Target, an anti-anti-sigma factor from Actinoplanes friuliensis: MVRVTVSGDVDAGTAPMLDRALQQALDQGQDRLEIDLAGVTHFSCAGLVVLVQTAERCRGDFVVVRTAAAVRRLLRVLDPPPLPSASSEGVTAELRF

Starting antibody Fv: VH: EVQLVESGGGLVKPGGSLKLSCTASGFTFSNYDMSWVRQTPEKRLEWVAFIDPDGSEKYYPDTVKGRFTISRDNAENTLYLQMSSLKSEDTAIYYCARVLFGLFNYWGLGTTLTVSS VL: DIQMTQSPSSLSASLGGRVTITCKASQDIDDLLAWYQHKPGKGPRLLIHYAEYPRPGIPSRFSGSGSGRDYSFSISNLEPEDVATYYCLQLFSGYSFGAGTKLELK

Folding the sequences together gives this model.
Amino acid sequence: MVRVTVSGDVDAGTAPMLDRALQQALDQGQDRLEIDLAGVTHFSCAGLVVLVQTAERCRGDFVVVRTAAAVRRLLRVLDPPPLPSASSEGVTAELRF
Amino acid sequence: EVQLVESGGGLVKPGGSLKLSCTASGFTFSNYDMSWVRQTPEKRLEWVAFIDPDGSEKYYPDTVKGRFTISRDNAENTLYLQMSSLKSEDTAIYYCARVLFGLFNYWGLGTTLTVSS
Amino acid sequence: DIQMTQSPSSLSASLGGRVTITCKASQDIDDLLAWYQHKPGKGPRLLIHYAEYPRPGIPSRFSGSGSGRDYSFSISNLEPEDVATYYCLQLFSGYSFGAGTKLELK
Repeated sequence: MVRVTVSGDVDAGTAPMLDRALQQALDQGQDRLEIDLAGVTHFSCAGLVVLVQTAERCRGDFVVVRTAAAVRRLLRVLDPPPLPSASSEGVTAELRF
Repeated sequence: EVQLVESGGGLVKPGGSLKLSCTASGFTFSNYDMSWVRQTPEKRLEWVAFIDPDGSEKYYPDTVKGRFTISRDNAENTLYLQMSSLKSEDTAIYYCARVLFGLFNYWGLGTTLTVSS
Repeated sequence: DIQMTQSPSSLSASLGGRVTITCKASQDIDDLLAWYQHKPGKGPRLLIHYAEYPRPGIPSRFSGSGSGRDYSFSISNLEPEDVATYYCLQLFSGYSFGAGTKLELK
């Protein structure tokens, strides 16, 4: 399992860096890629494009484990359950924008 | 490869009931929102029902609310649509769809329901 | 309820030509709009997501644009395989499809 944690603004300027980090996470070949969006303060459609394209490239599971109000405003049908108490033995990337 | 195969369509009289099934393969079914979408004889597409991965959240348009119930069996990779109090305007091809961030990105071939006297 | 007004209802065009289809939403939908292609006997096919972004693998001759309430979808260099019915979909609040545009070749 690989987890990517994102905080700050995701917009047209930062979405390319998110895309690169998610591509690097996919290249690790794990069965499950998790993304944590709880720290996101702004989220535009450029971010949704990256998430959708990552999910379509993922051979295993791609799961949003936490979300934020800024993301929910754009994705009304996505509201993941709270994170379970987790051992962080998977690779974790932290992105601060 | 992602596959969705609908079944259970047929001819039903008004007021009748029918249950549709959709068998999923090629992905981890329990991780995805799922939906039913129908195409009317007039070639209009209409969203019918939505269910989240664990089945705890379900949504319907007003046109079917109270008459249709979406459900899922994650152990059997199967999505269901229980339809009751059927009307002639429910005549349609019913598609099973996988939902990805709000988008219907994979669809089955559909199963046909005809509601006719 | 968000209403989607799609026009025209049908089109006839020549091979190699260009067509444009429009959808107007009854309110601002923040680019939460998709374009689908539908051929008889098959499930609909997602072409353009979030107003302007092609799905991976979609030919570059398909494009989308627009914002707010007003959205457009274009096909350039028309090929015989493009004969289909095209639908917009808003996913901002619930789901609403446009009425569809049937494309035929002359």

The site is a largely hydrophobic helical face (C45, L48, V49, L51, V52, A55, L74) with Q53 and E56 at its edge, flanked by strand residues D61 to V64 and loop residues L75 to D79. Antibody residues are marked HC (heavy chain) or LC (light chain) and numbered sequentially along each chain, while unmarked residues belong to the target. Initially, CDR-H3 lies across the helix and strand, CDR-L2 follows the helix, and CDR-H1 reaches D61. Nothing here is measured: all structures and binding effects are model predictions. Each round is compared with the baseline, the best design up to that point.

Round 1 combines LC P54->L, LC R55->K and LC F92->Y, with no predicted change in binding. LC Y92 hydrogen-bonds to R76, which the phenylalanine only grazed. However, LC K55 loses the arginine's salt bridge to E56, and LC L54 gives up a faint contact with Q53. These effects may cancel, and the baseline stands.

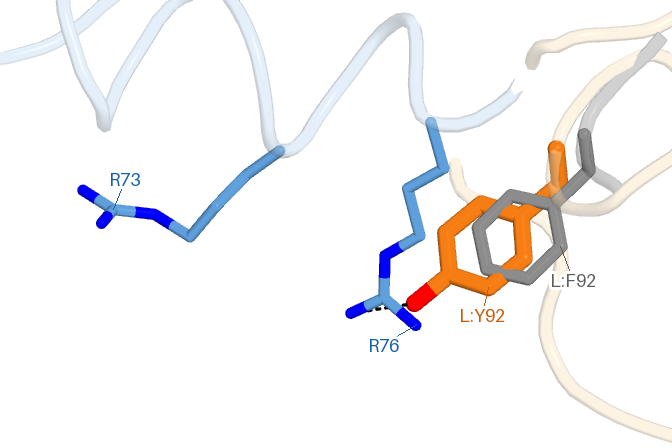
LC F92->Y beside R73 and R76, with the old side chain gray, the new one orange and target residues blue, as in all close-ups. Dashes in these pictures mark polar contacts in a single prediction; the discussion ignores those that don't recur across predictions.

In round 2, LC R55->F yields a predicted gain and is carried forward. The CDR-L2 arginine formed a salt bridge with E56, whereas the ring lies against both E56 and V52. HC Y106 now hydrogen-bonds to E56, and LC H49 and LC Y50 add contacts with V49 and C45. Covering the hydrophobic helix seems worth more than an exposed ion pair, especially when E56 finds another partner.

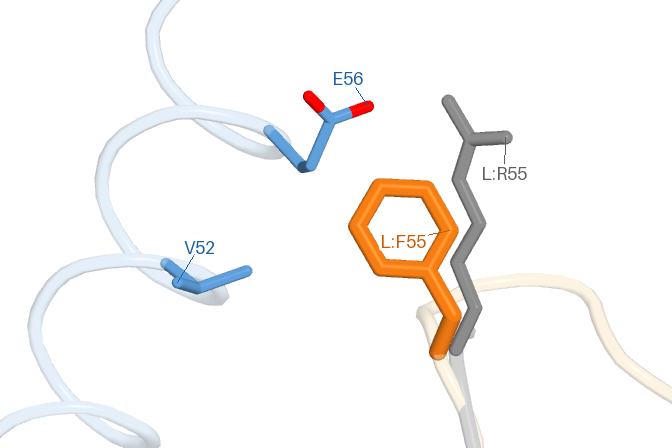
LC R55->F with V52 and E56.

Round 3 introduces HC T28->K, HC F101->Y and LC L32->I, which the calculation strongly disfavors. HC K28 turns a hydrogen bond to D61 into a salt bridge, but HC Y101 loses F62 and L78, LC I32 withdraws from C45 and L74, and LC Y50 slips off V52. A hydroxyl may be unwelcome in the nonpolar pocket around HC 101, though it cannot be blamed alone.

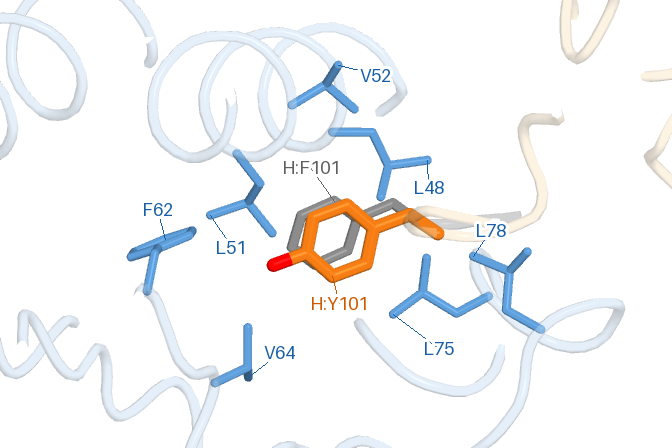
HC F101->Y among L48, L51, V52, F62, V64, L75 and L78.

With HC L100->F, LC D31->I and the reversion LC F55->R, round 4 is predicted to bind much worse. HC F100 keeps V52 and A55 and reaches F62, but HC F101 exchanges F62 for L48. Likewise, LC I31 settles against C45 as LC L32 leaves it. The new side chains appear to displace their neighbors. The reversion restores the salt bridge, but the bond from HC Y106 to E56 disappears.

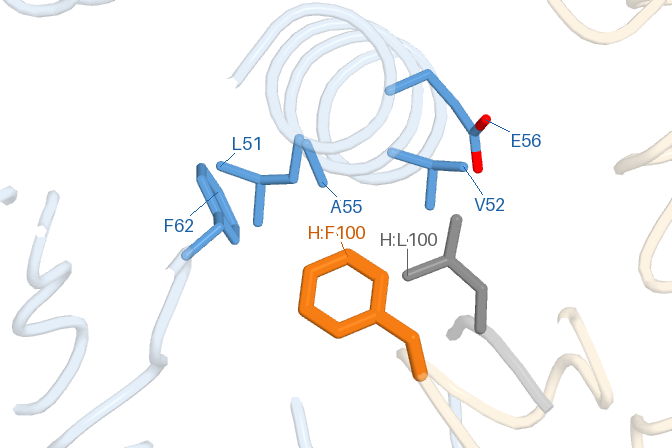
HC L100->F with L51, V52, A55, E56 and F62.

Round 5 tests HC L103->F, HC Y106->W and LC Y53->F, for a large predicted loss. The original residues brush V52, hydrogen-bond to E56 and rest on V49, respectively. The model cannot place the mutant reliably on the target, so crowding from the two enlarged CDR-H3 residues is only a conjecture.

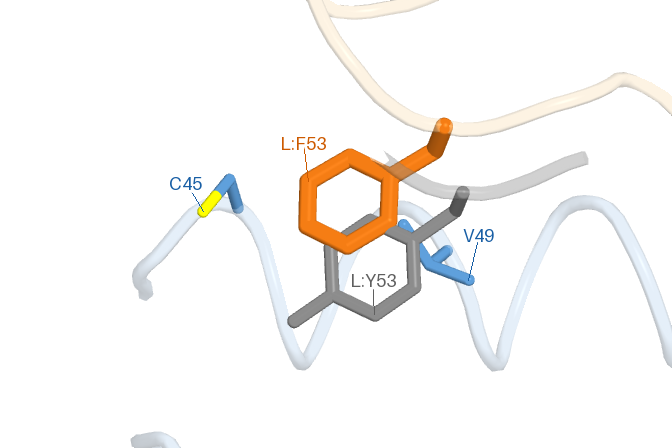
LC Y53->F near C45 and V49.

LC D31->N, alone in round 6, is neutral in silico and is not kept. Aspartate and asparagine both just skim C45, suggesting that the charge at this CDR-L1 position matters little.

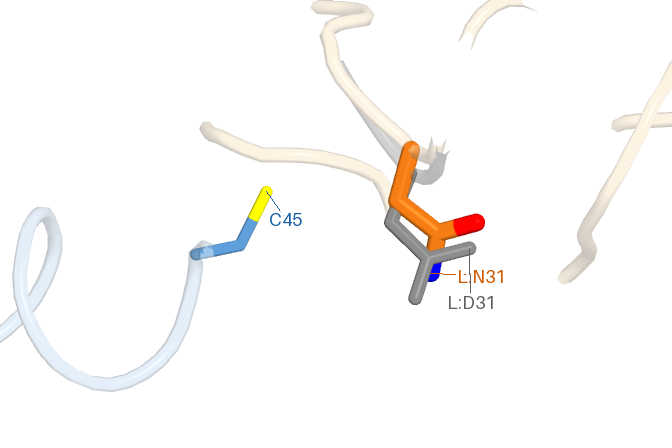
LC D31->N next to C45.

The mutations of round 7, HC L100->V, LC L32->G and LC Y53->A, are expected to hurt badly. Valine scarcely reaches V52 and A55, glycine abandons C45 and L74, and LC Y50 loses V52, although LC A53 still meets V49. Shortening these side chains together probably leaves too much hydrophobic surface uncovered.

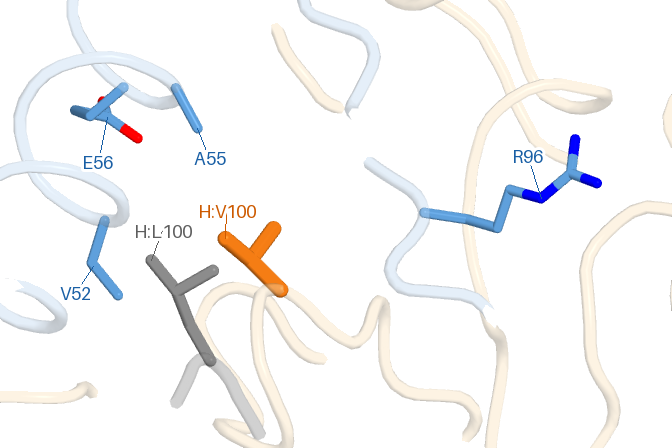
HC L100->V with V52, A55, E56 and R96.

In round 8, LC H49->E, LC Y50->F and LC F55->L underperform in silico. Each retains only part of its footprint: the framework residue LC 49 loses V49, LC 50 loses C45, and LC 55 loses V52. A new contact between LC Y95 and L78 apparently does not offset the thinner coverage of the helix.

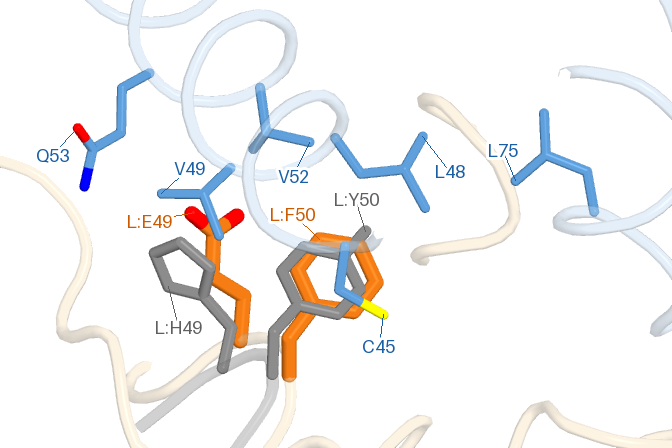
LC Y50->F and LC H49->E along C45, L48, V49, V52, Q53 and L75.

Round 9 pairs HC D33->A with LC F92->Y and is predicted to bind better, so both enter the baseline. In CDR-L3, the tyrosine leans against R76 and hydrogen-bonds to it, where phenylalanine made no lasting contact. In CDR-H1, an aspartate skirting V77 becomes an alanine skirting L78, removing a charge beside nonpolar loop residues. Either could contribute, and the same tyrosine bond came with no net gain in round 1.

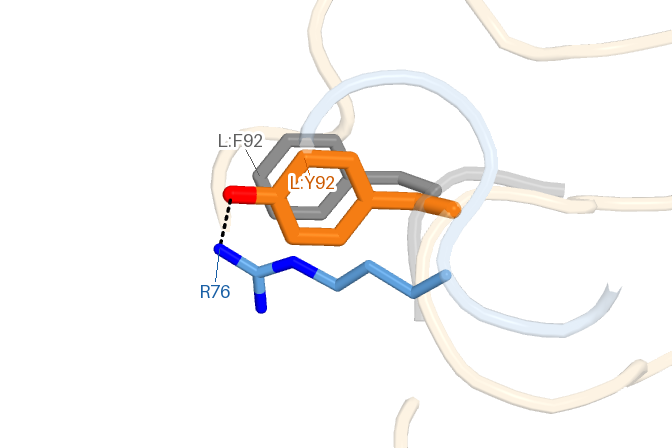
LC F92->Y beside R76.

For round 10, HC F101->T, HC N105->Y and LC Y50->M bring a steep predicted loss. In the baseline, HC F101 sits among L51, V52, F62, V64 and L75, HC N105 hydrogen-bonds to E56, and LC Y50 spans the helix from C45 to V52. No dependable binding mode emerges for the mutant, plausibly because two aromatic anchors are removed at once.

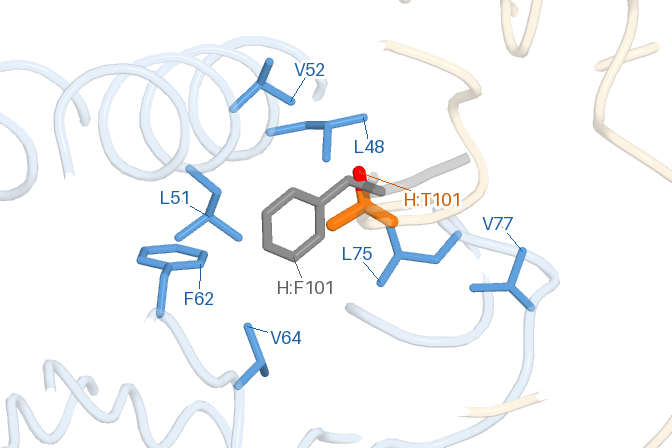
HC F101->T among L48, L51, V52, F62, V64, L75 and V77.

Round 11, HC N105->D with LC D31->N, leaves predicted binding about level and is not adopted. HC D105 replaces a hydrogen bond to E56 with a negative charge near that glutamate, while LC N31 remains at the fringe of C45. LC P56 also loses Q53, and LC Y92 no longer leans on R76. The contacts do not explain why these changes cost so little.

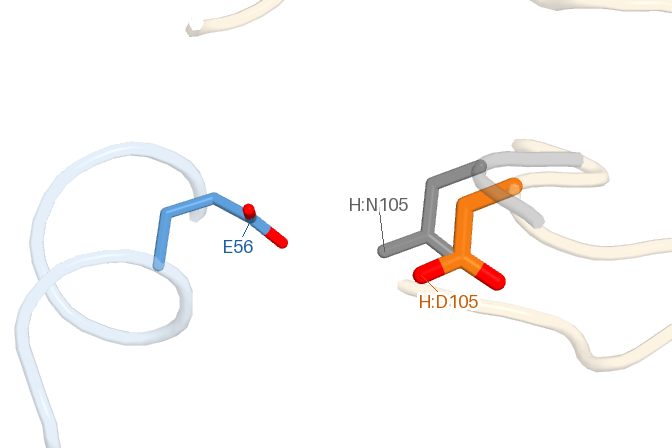
HC N105->D next to E56.

The calculation disfavors round 12, which makes HC P53->E, LC Y92->F and LC Y95->T. The reversion removes the hydrogen bond to R76, threonine loses the tyrosine's contact with V77, and HC E53 only approaches L78. HC F101 gains L48, but HC N31, HC F50 and HC L100 lose their respective interactions with D61, L78 and A55. A weaker hold on the target loop is one likely cause.

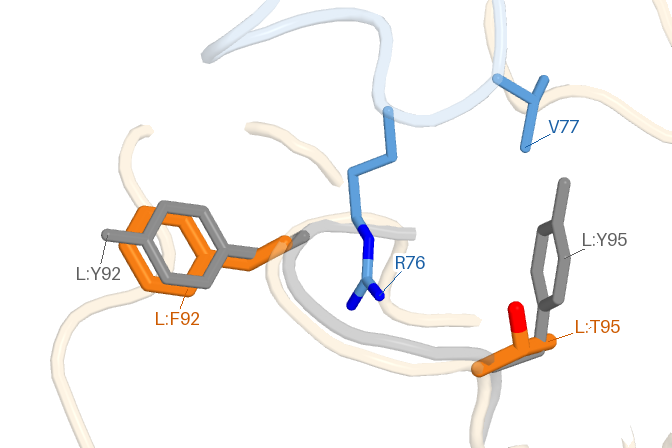
LC Y92->F and LC Y95->T with R76 and V77.

In round 13, HC N31->L, LC D30->N and LC D31->N outperform the baseline in silico, and all are retained. HC L31 gives up a hydrogen bond to D61 and lies against both D61 and V63, a nonpolar neighbor that may suit leucine. The LC asparagines keep the aspartates' marginal contacts around C45 and L74, and HC F101 loses L75. Since LC D31->N was neutral alone, the leucine or the reduced negative charge is the likelier source of the gain.

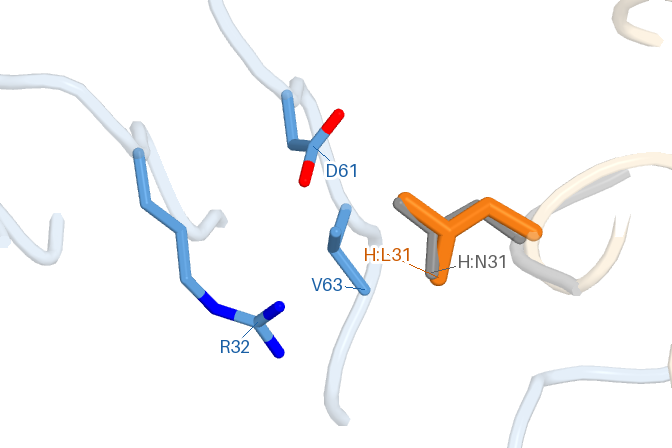
HC N31->L with R32, D61 and V63.

Round 14 makes the single mutation HC L100->K and is predicted to bind far worse. Leucine covers V52 and A55, whereas lysine leaves both and merely grazes F62, forming no salt bridge with nearby E56. This CDR-H3 position appears to need a nonpolar side chain that fits the helix.

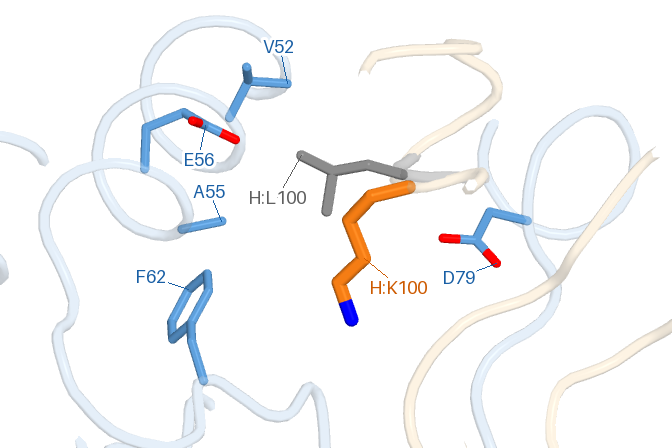
HC L100->K with V52, A55, E56, F62 and D79.

HC F101->L, the only mutation in round 15, is expected to hurt. Leucine keeps L51, V52 and L78 and picks up L75, but no longer reaches F62 or V64. Hydrophobicity alone seems insufficient, as the ring is what links the helix to the strand.

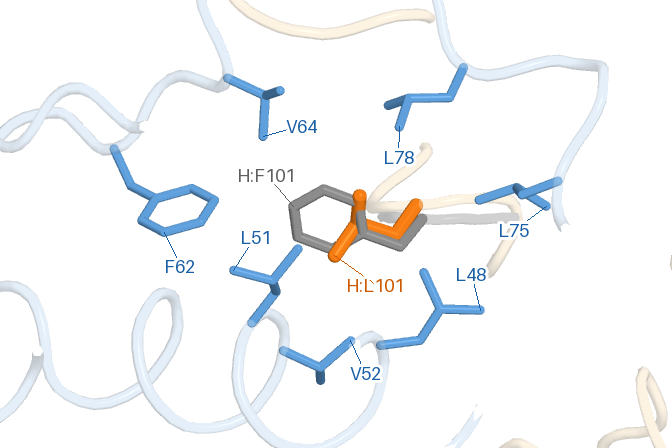
HC F101->L among L48, L51, V52, F62, V64, L75 and L78.

Round 16 combines HC Y106->Q, LC L32->F and LC Y50->F and underperforms by a wide margin in silico. Glutamine loses both the hydrogen bond and the packing that tyrosine gave E56. LC F32 adds L48 to C45 and L74, but LC F50 loses V52. The losses at E56 and V52 may outweigh the added contact, though the individual effects are unresolved.

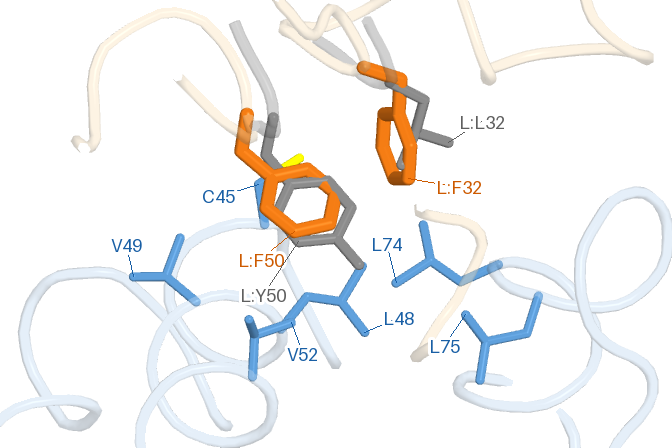
LC Y50->F and LC L32->F with C45, L48, V49, V52, L74 and L75.

The best design is that of round 13, carrying HC N31->L, HC D33->A, LC D30->N, LC D31->N, LC R55->F and LC F92->Y. It is predicted to bind far better than the starting Fv, with a confidently modelled interface.

Final sequence: VH: EVQLVESGGGLVKPGGSLKLSCTASGFTFSLYAMSWVRQTPEKRLEWVAFIDPDGSEKYYPDTVKGRFTISRDNAENTLYLQMSSLKSEDTAIYYCARVLFGLFNYWGLGTTLTVSS VL: DIQMTQSPSSLSASLGGRVTITCKASQDINNLLAWYQHKPGKGPRLLIHYAEYPFPGIPSRFSGSGSGRDYSFSISNLEPEDVATYYCLQLYSGYSFGAGTKLELK

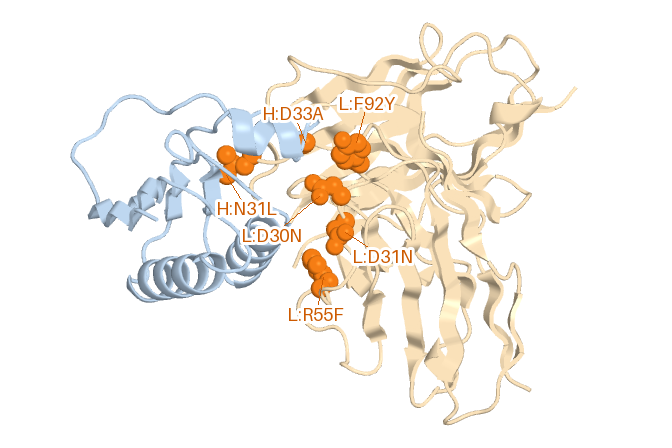
The final complex, with the target pale blue, the binder pale orange and side chains that differ from the start as orange spheres.

The predictions favor close hydrophobic coverage of the helix around V52. Single mutations give the firmest support, pointing to leucine at HC 100 over V52 and A55, phenylalanine at HC 101 reaching F62 and V64, and phenylalanine at LC 55 across V52 and E56. Combined mutations also suggest keeping LC L32 on C45 and L74, LC H49 and LC Y50 along the helix, and LC Y95 on V77.

At the rim, the favored design meets E56 with hydrogen bonds from HC Y106 and the more tolerant HC N105, plus a salt bridge from HC R98. HC T28 bonds to D61 and HC L31 covers V63. Tyrosine at LC 92 accompanies a predicted gain, though its bond to R76 is not evident in the final model. The calculation argues against a positive charge at HC 100, smaller side chains at the hydrophobic anchors, bulk that displaces neighboring contacts, and giving up coverage of V52 for a salt bridge.